Biochemist: The target is a death-on-curing family toxin from a Piscirickettsia type II toxin-antitoxin system: MIWINKLIVLQAHDTMIMQFGGSYGIRDEGLLESALIQPQQAFHYKEPKPDLYDLAAKYAYHLVKNHAFIDGNKRTALSTCLAFLEINGINTNYKEPALFYAIKELAASTITEFEFSSFLKAKNSTN

The starting binder is a nanobody: EVQLQESGGGLVQAGGSLRLSCAASGSTLGSISSGWYRQAPGKQREVVAVIGIRGTTDYVDSVKGRFTISRDNAKNTVYLQMNSLKPEDTAVYYCNVVYFGAGLTFEWGKGTLVTVSS

This is the structural model for those sequences.
């Protein structure tokens, strides 16, 4: 299992800010680090063991909720989630508008982390 | 599509130095984020260093002070200067880029082997 390091998140964040605008930078280092440890802790302690889509969703959930960046928190959370799937051997192909709508609903708590995981699994056209 | 070509790997004695190069084609590295990763035998791939679009650099703790990532925009090339090499630095080194094409895209080089003998 390859876990997301802060440096990988910064690559994603820089890319999202360049593409979509906003201010680059971390607002709260502690909240960023707190978000990144949650999937590893869940994998270690939870039963049944979370699968790769559950862990990807946990990255997205904690990054978007912790709001650790000045701007681009939703897009950075989404990008990090996809990066996790890709580096762990899951090729991703999602429709961009649907994926962004799902992260907006996750951020607003209109869908749960579990529902977001189910969306990631069901809507990956490479499955 | 960005294509990446790594070079500069080889066999080196502990305490020695190597400079890895990653030449890019298909896009300019000055407009995309780049990084170096490594995979030791029997281990998972790990990030080593990143250089952002704005030129900011960051490193994993185990290489801080010994490794330097840099970019030459005129040559469209990212470098990893590796000094004070240790046997635990033995790995296949991969460069990557992260950019937004049809969506968020990660592109990887083929890797270059670095072997550090004691």
């Amino acid at each position: 299992m390859i876990w997301i390091n802060k440096l990988i998140v910064l690559q994603a964040h820089d890319t999202m800010i360049m593409q979509f605008g906003g201010s680059y930078g971390i607002r709260d280092e502690g909240l960023l680090e707190s978000a990144l440890i949650q999937p590893q802790q869940a994998f270690h302690y939870k039963e049944p063991k979370p699968d790769l889509y559950d862990l990807a969703a946990k990255y997205a959930y904690h990054l978007v909720k912790n709001h650790a960046f000045i701007d681009g928190n939703k897009r950075t959370a989404l990008s990090t989630c996809l990066a996790f799937l890709e580096i762990n051997g899951i090729n991703t192909n999602y429709k961009e508008p649907a994926l962004f709508y799902a992260i907006k609903e996750l951020a607003a708590s209109t869908i749960t982390e579990f529902e977001f995981s189910s969306f990631l699994k069901a809507k990956n056209s490479t499955n | 599509e960005v294509q990446l070509q790594e070079s500069g790997g080889g066999l080196v004695q502990a305490g020695g130095s190597l400079r890895l190069s990653c030449a890019a084609s298909g896009s300019t590295l000055g407009s995309i984020s780049s990084g170096w990763y490594r995979q030791a035998p029997g281990k998972q791939r790990e990030v080593v260093a990143v250089i952002g679009i704005r030129g900011t650099t960051d490193y994993v703790d185990s290489v801080k002070g010994r490794f330097t990532i840099s970019r030459d925009n005129a040559k469209n090339t990212v470098y990893l200067q590796m000094n004070s090499l240790k046997p635990e630095d033995t790995a296949v080194y991969y460069c990557n880029v992260v950019y937004f094409g049809a969506g968020l895209t990660f592109e990887w080089g083929k890797g270059t082997l670095v072997t550090v003998s004691s």

Numbering runs sequentially along each chain. Where do they meet?

Structural biologist: Mainly along the target helix bearing L7, Q11, D14 and T15, which the binder's CDRs and framework cover. All structures and binding effects here are computed, not measured.

Biochemist: Binder CDR1's S33 touches target Q11, while CDR3's L104 meets T15 and S79, and F106 meets A83. Does S33->Q/L104->F/F106->Y push affinity up or down?

Structural biologist: Far down, by prediction. No reliable pose emerges; three larger side chains may crowd the interface.

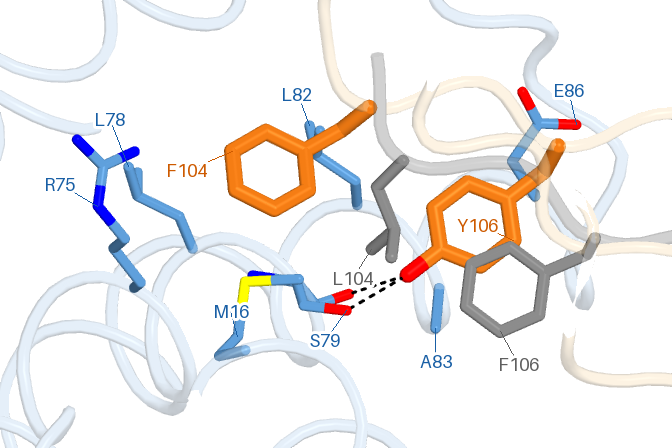
L104->F and F106->Y near target S79 and A83, with old side chains gray, new ones orange and target residues blue. In every panel, a dashed line is a polar contact in that particular model; the text follows the consensus of the predictions, so the two can differ.

Biochemist: Tell me whether S33->F/R54->L/N96->E affects binding. S33 and CDR3's N96 contact target Q11; CDR2's R54 salt-bridges D14 and touches Y24.

Structural biologist: It seems to: predicted binding weakens sharply. Without a trustworthy pose, I can only suspect disruption around Q11 and D14.

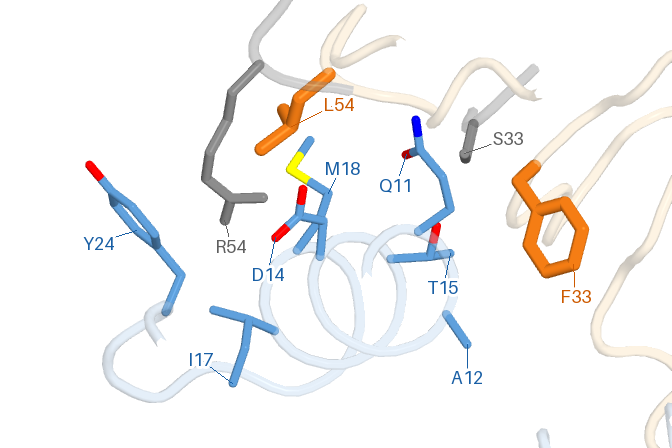
S33->F and R54->L near target Q11, D14 and Y24.

Biochemist: CDR2's I53 touches target D14 and M18, Y99 grazes T15, and F100 rests on M16, Q19 and F20. Is binding better after I53->T/Y99->R/F100->Y?

Structural biologist: Better, yes, as modelled, so this becomes the working design. T53 and Y100 keep their packing and add hydrogen bonds to target D14 and E96 respectively, while R99 stays peripheral. The hydroxyls suit those carboxylates, though no single change can take credit.

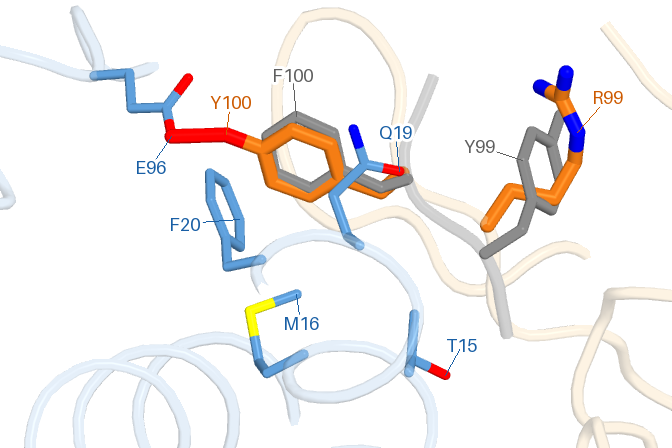
F100->Y and Y99->R near target T15, M16, Q19, F20 and E96.

Biochemist: Which way does G35->M/D58->T/F106->G move affinity? CDR1's G35 skims target Q11, CDR2's D58 touches L7, and F106 covers A83.

Structural biologist: Steeply down in the prediction, with no convincing pose. Losing the ring may remove hydrophobic packing, or methionine may crowd Q11.

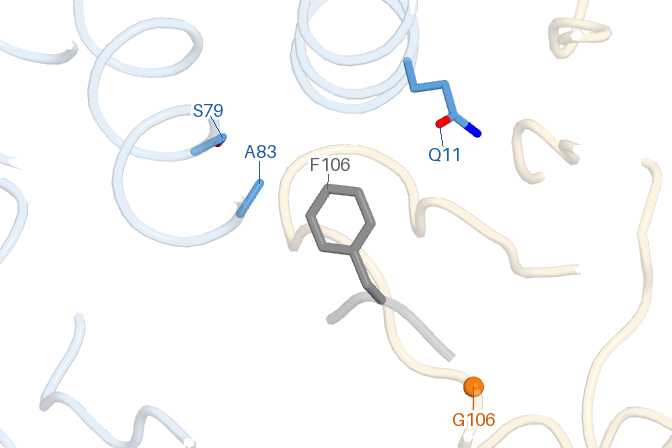
F106->G, laid onto the earlier design's pose, near target Q11, S79 and A83.

Biochemist: N96 hydrogen-bonds to target Q11, whereas Y59 and A102 only brush L7 and E96. Does Y59->L/N96->L/A102->K affect binding?

Structural biologist: Apparently: modelled binding weakens. L59 and K102 remain marginal, and L96 hardly reaches Q11. Leucine's side chain cannot hydrogen-bond, which is the likeliest cost.

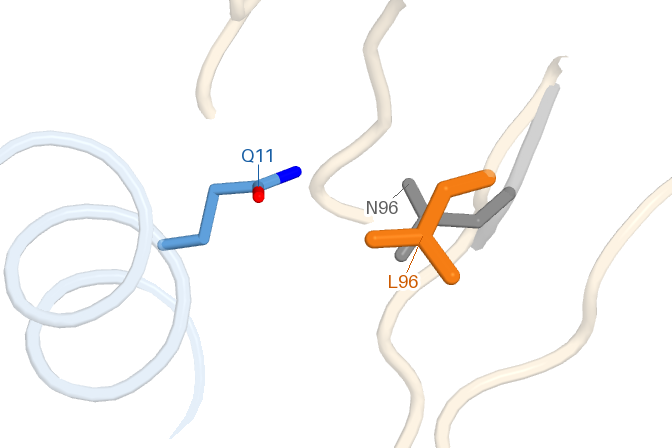
N96->L beside target Q11.

Biochemist: Is binding better after V50->F/Y59->R/Y100->K? CDR2's V50 lies against target L7 and Q11, Y59 skims L7, and Y100 contacts M16, Q19, F20 and E96.

Structural biologist: No, it's predicted to be worse. F50 additionally reaches target L10, but K100 retains only Q19. A flexible, charged chain probably covers M16 and F20 less well than a ring.

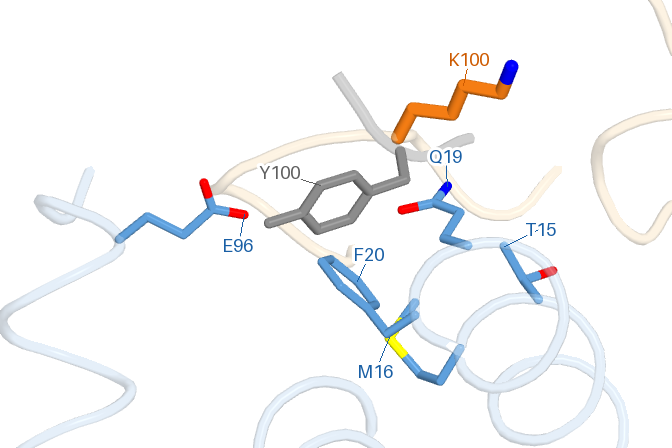
Y100->K near target M16, Q19, F20 and E96.

Biochemist: CDR2's G52 grazes target D14, T53 hydrogen-bonds to it, and CDR3's V98 rests on Q11 and T15. I'd welcome your opinion on G52->Q/T53->I/V98->E: up or down?

Structural biologist: Down, as computed. Q52 bonds to target L10's backbone, but I53 lacks the hydroxyl for D14, and E98 leaves T15. Binder Y37 and N96 also lose their bonds to Q11, so the polar network probably suffers overall.

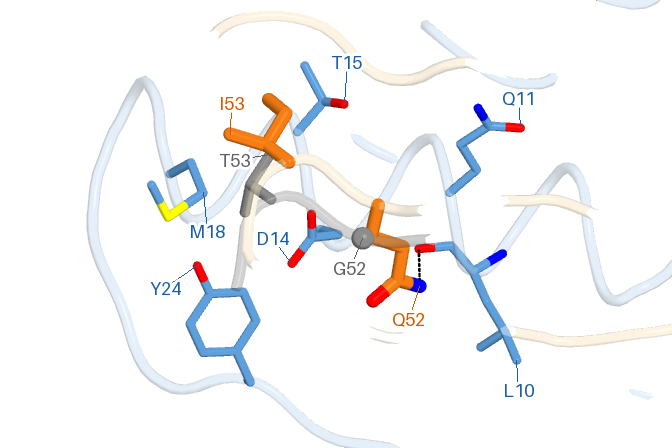
T53->I and G52->Q near target L10, Q11, D14 and M18.

Biochemist: Tell me whether S31->R/G52->R/F106->P affects binding. CDR1's S31 and CDR2's G52 lightly touch target M18 and D14; F106 sits on A83.

Structural biologist: Predicted binding weakens greatly, and no dependable pose remains. Proline could distort CDR3, or the arginines may not fit.

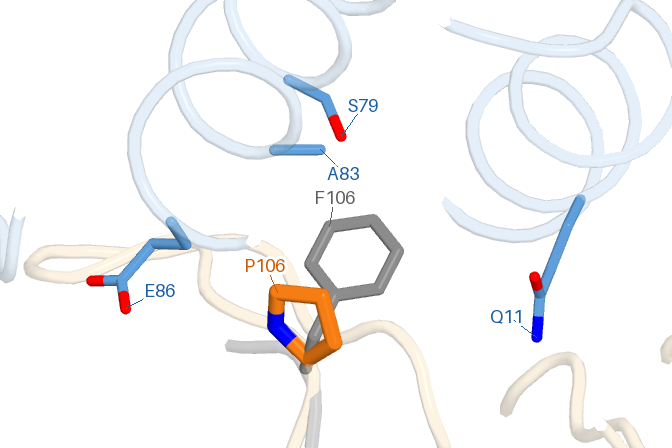
F106->P near target S79, A83 and E86.

Biochemist: Is binding better after G52->L alone, where glycine scarcely meets target D14?

Structural biologist: Better, the prediction says, and it joins the working design. L52 nestles against target L10, Q11 and D14, and binder S33 gains packing on Q11. Leucine likely fills space that glycine leaves empty.

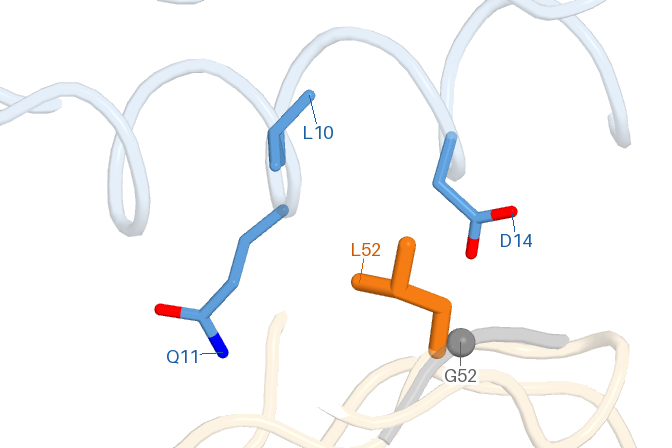
G52->L against target L10, Q11 and D14.

Biochemist: D58 touches target L7, Y100 bonds to E96, and G101 has no lasting contact. Does D58->Y/Y100->F/G101->S push affinity up or down?

Structural biologist: Neither direction, in the model, so we keep the working design. Y58 adds target L10 and a hydrogen bond to Y24, and S101 stays free. F100 loses E96 but keeps its packing, suggesting the ring matters more than the hydroxyl.

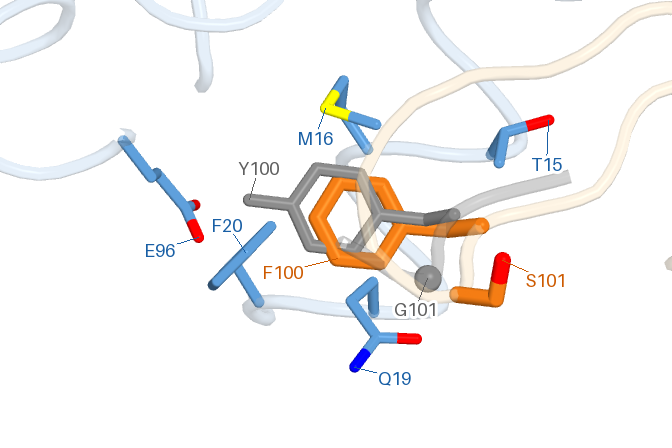
Y100->F and G101->S near target M16, Q19, F20 and E96.

Biochemist: Does S31->T/S33->T/N96->D affect binding? S31 brushes target M18; S33 and N96 both hydrogen-bond to Q11.

Structural biologist: It doesn't appear to, computationally. T33 touches Q11 without the hydrogen bond, while D96 preserves its own. Short polar substitutes seem tolerated here.

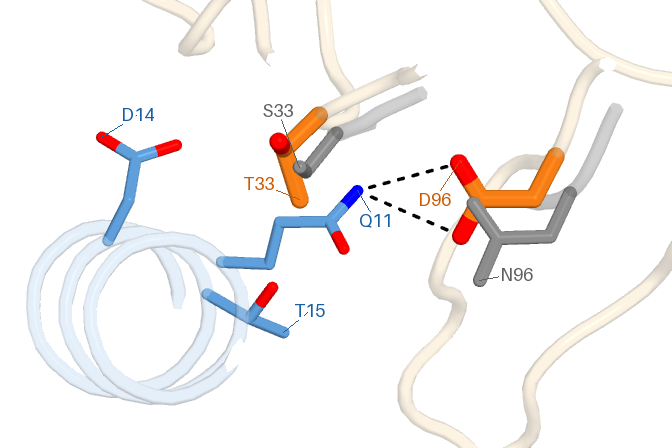
S33->T and N96->D near target Q11, D14 and T15.

Biochemist: L52 contacts target L10, Q11 and D14; V98 meets Q11 and T15; F106 now spans I8 and A83. Is binding better after L52->F/V98->I/F106->Y?

Structural biologist: No, worse by prediction. F52 and I98 keep the same partners, while Y106 trades target I8 for E86. That lost hydrophobic contact or the added bulk could be responsible.

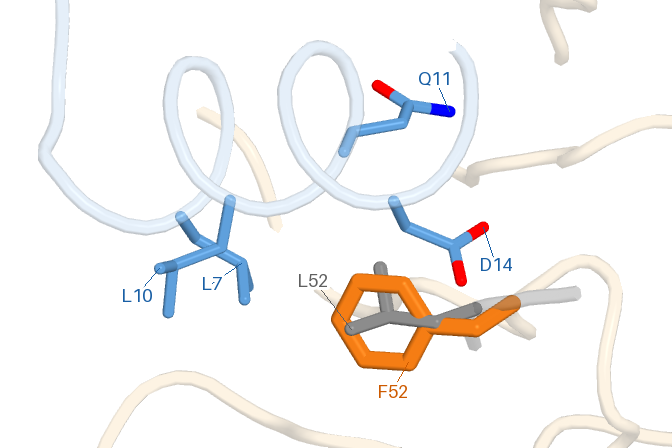
L52->F near target L7, L10, Q11 and D14.

Biochemist: D58 rests on target L7. Does D58->Y by itself raise or lower affinity?

Structural biologist: Neither, the model suggests. Tyrosine reaches both L7 and L10, but the extra contact brings no evident benefit.

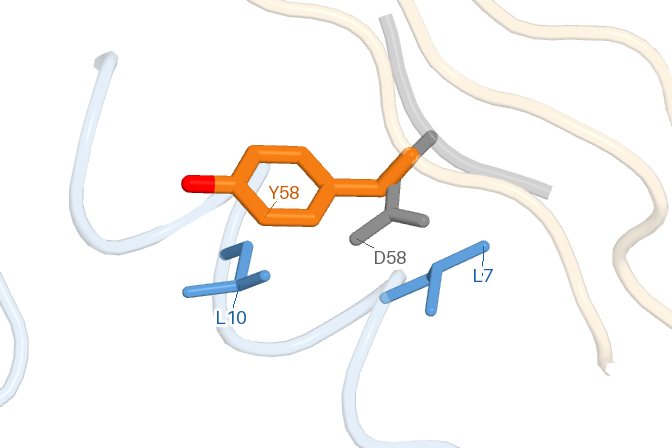
D58->Y beside target L7 and L10.

Biochemist: Tell me whether A102->S matters, at a CDR3 position without a steady partner.

Structural biologist: Not to predicted binding. Serine finds no stable partner either, which probably explains it.

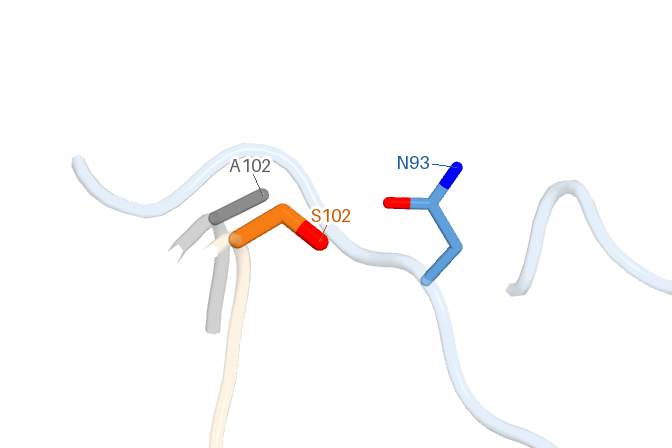
A102->S near target N93.

Biochemist: G35 only skims target Q11. Is binding better after G35->T?

Structural biologist: Not better; essentially unchanged as computed. T35 hydrogen-bonds to Q11, but binder Y37 loses its bond there, so one may simply replace the other.

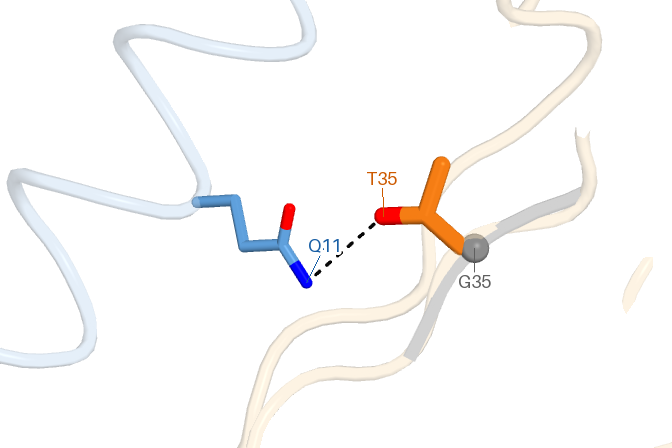
G35->T beside target Q11.

Biochemist: S34 and R99 graze target Q11 and T15, and L52 lies against L10, Q11 and D14. Up or down with S34->G/L52->E/R99->K?

Structural biologist: Far down, by prediction. G34 and K99 contribute little contact. E52 gives up L10 and Q11 and puts negative charge beside target D14, so repulsion and lost packing are plausible causes.

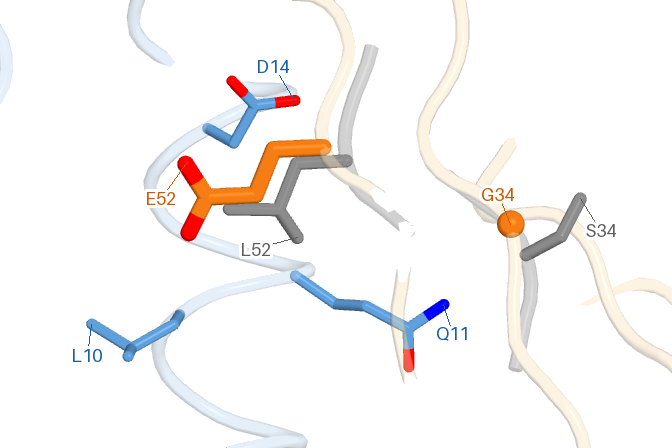
L52->E and S34->G near target L10, Q11 and D14.

Biochemist: Which design comes out best?

Structural biologist: The one carrying G52->L/I53->T/Y99->R/F100->Y. It is predicted to bind far better than the start, with moderate confidence in the interface: EVQLQESGGGLVQAGGSLRLSCAASGSTLGSISSGWYRQAPGKQREVVAVILTRGTTDYVDSVKGRFTISRDNAKNTVYLQMNSLKPEDTAVYYCNVVRYGAGLTFEWGKGTLVTVSS

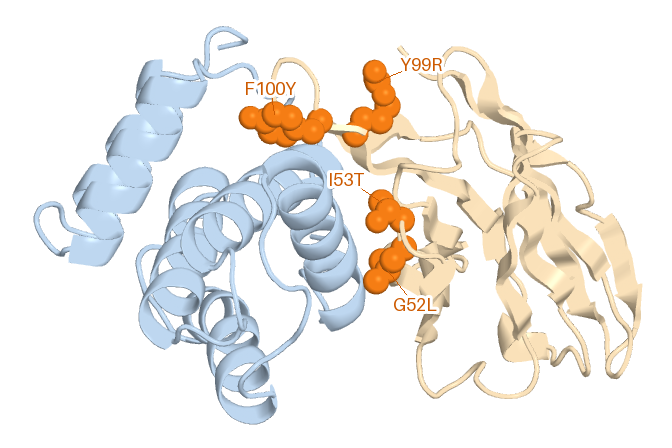
The final complex, target pale blue and binder pale orange, with changed side chains as orange spheres.

Biochemist: So what does this target want?

Structural biologist: The predictions favor hydrogen-bonding partners for target Q11, supplied by binder S33, Y37 and a short polar residue at 96, surrounded by snug packing from V47, V50 and V98. Beside target L10 and D14, leucine at 52 has the clearest support, since it helps on its own. T53 offers D14 a hydroxyl, an aromatic ring at 100 covers target M16, Q19 and F20, and F106 spans I8 and A83.

They argue against an acid at 52, a nonpolar residue at 96, lysine at 100 and replacing F106, though all those lessons come from combined changes. Extra contacts from binder positions 35 and 58 bring no predicted gain.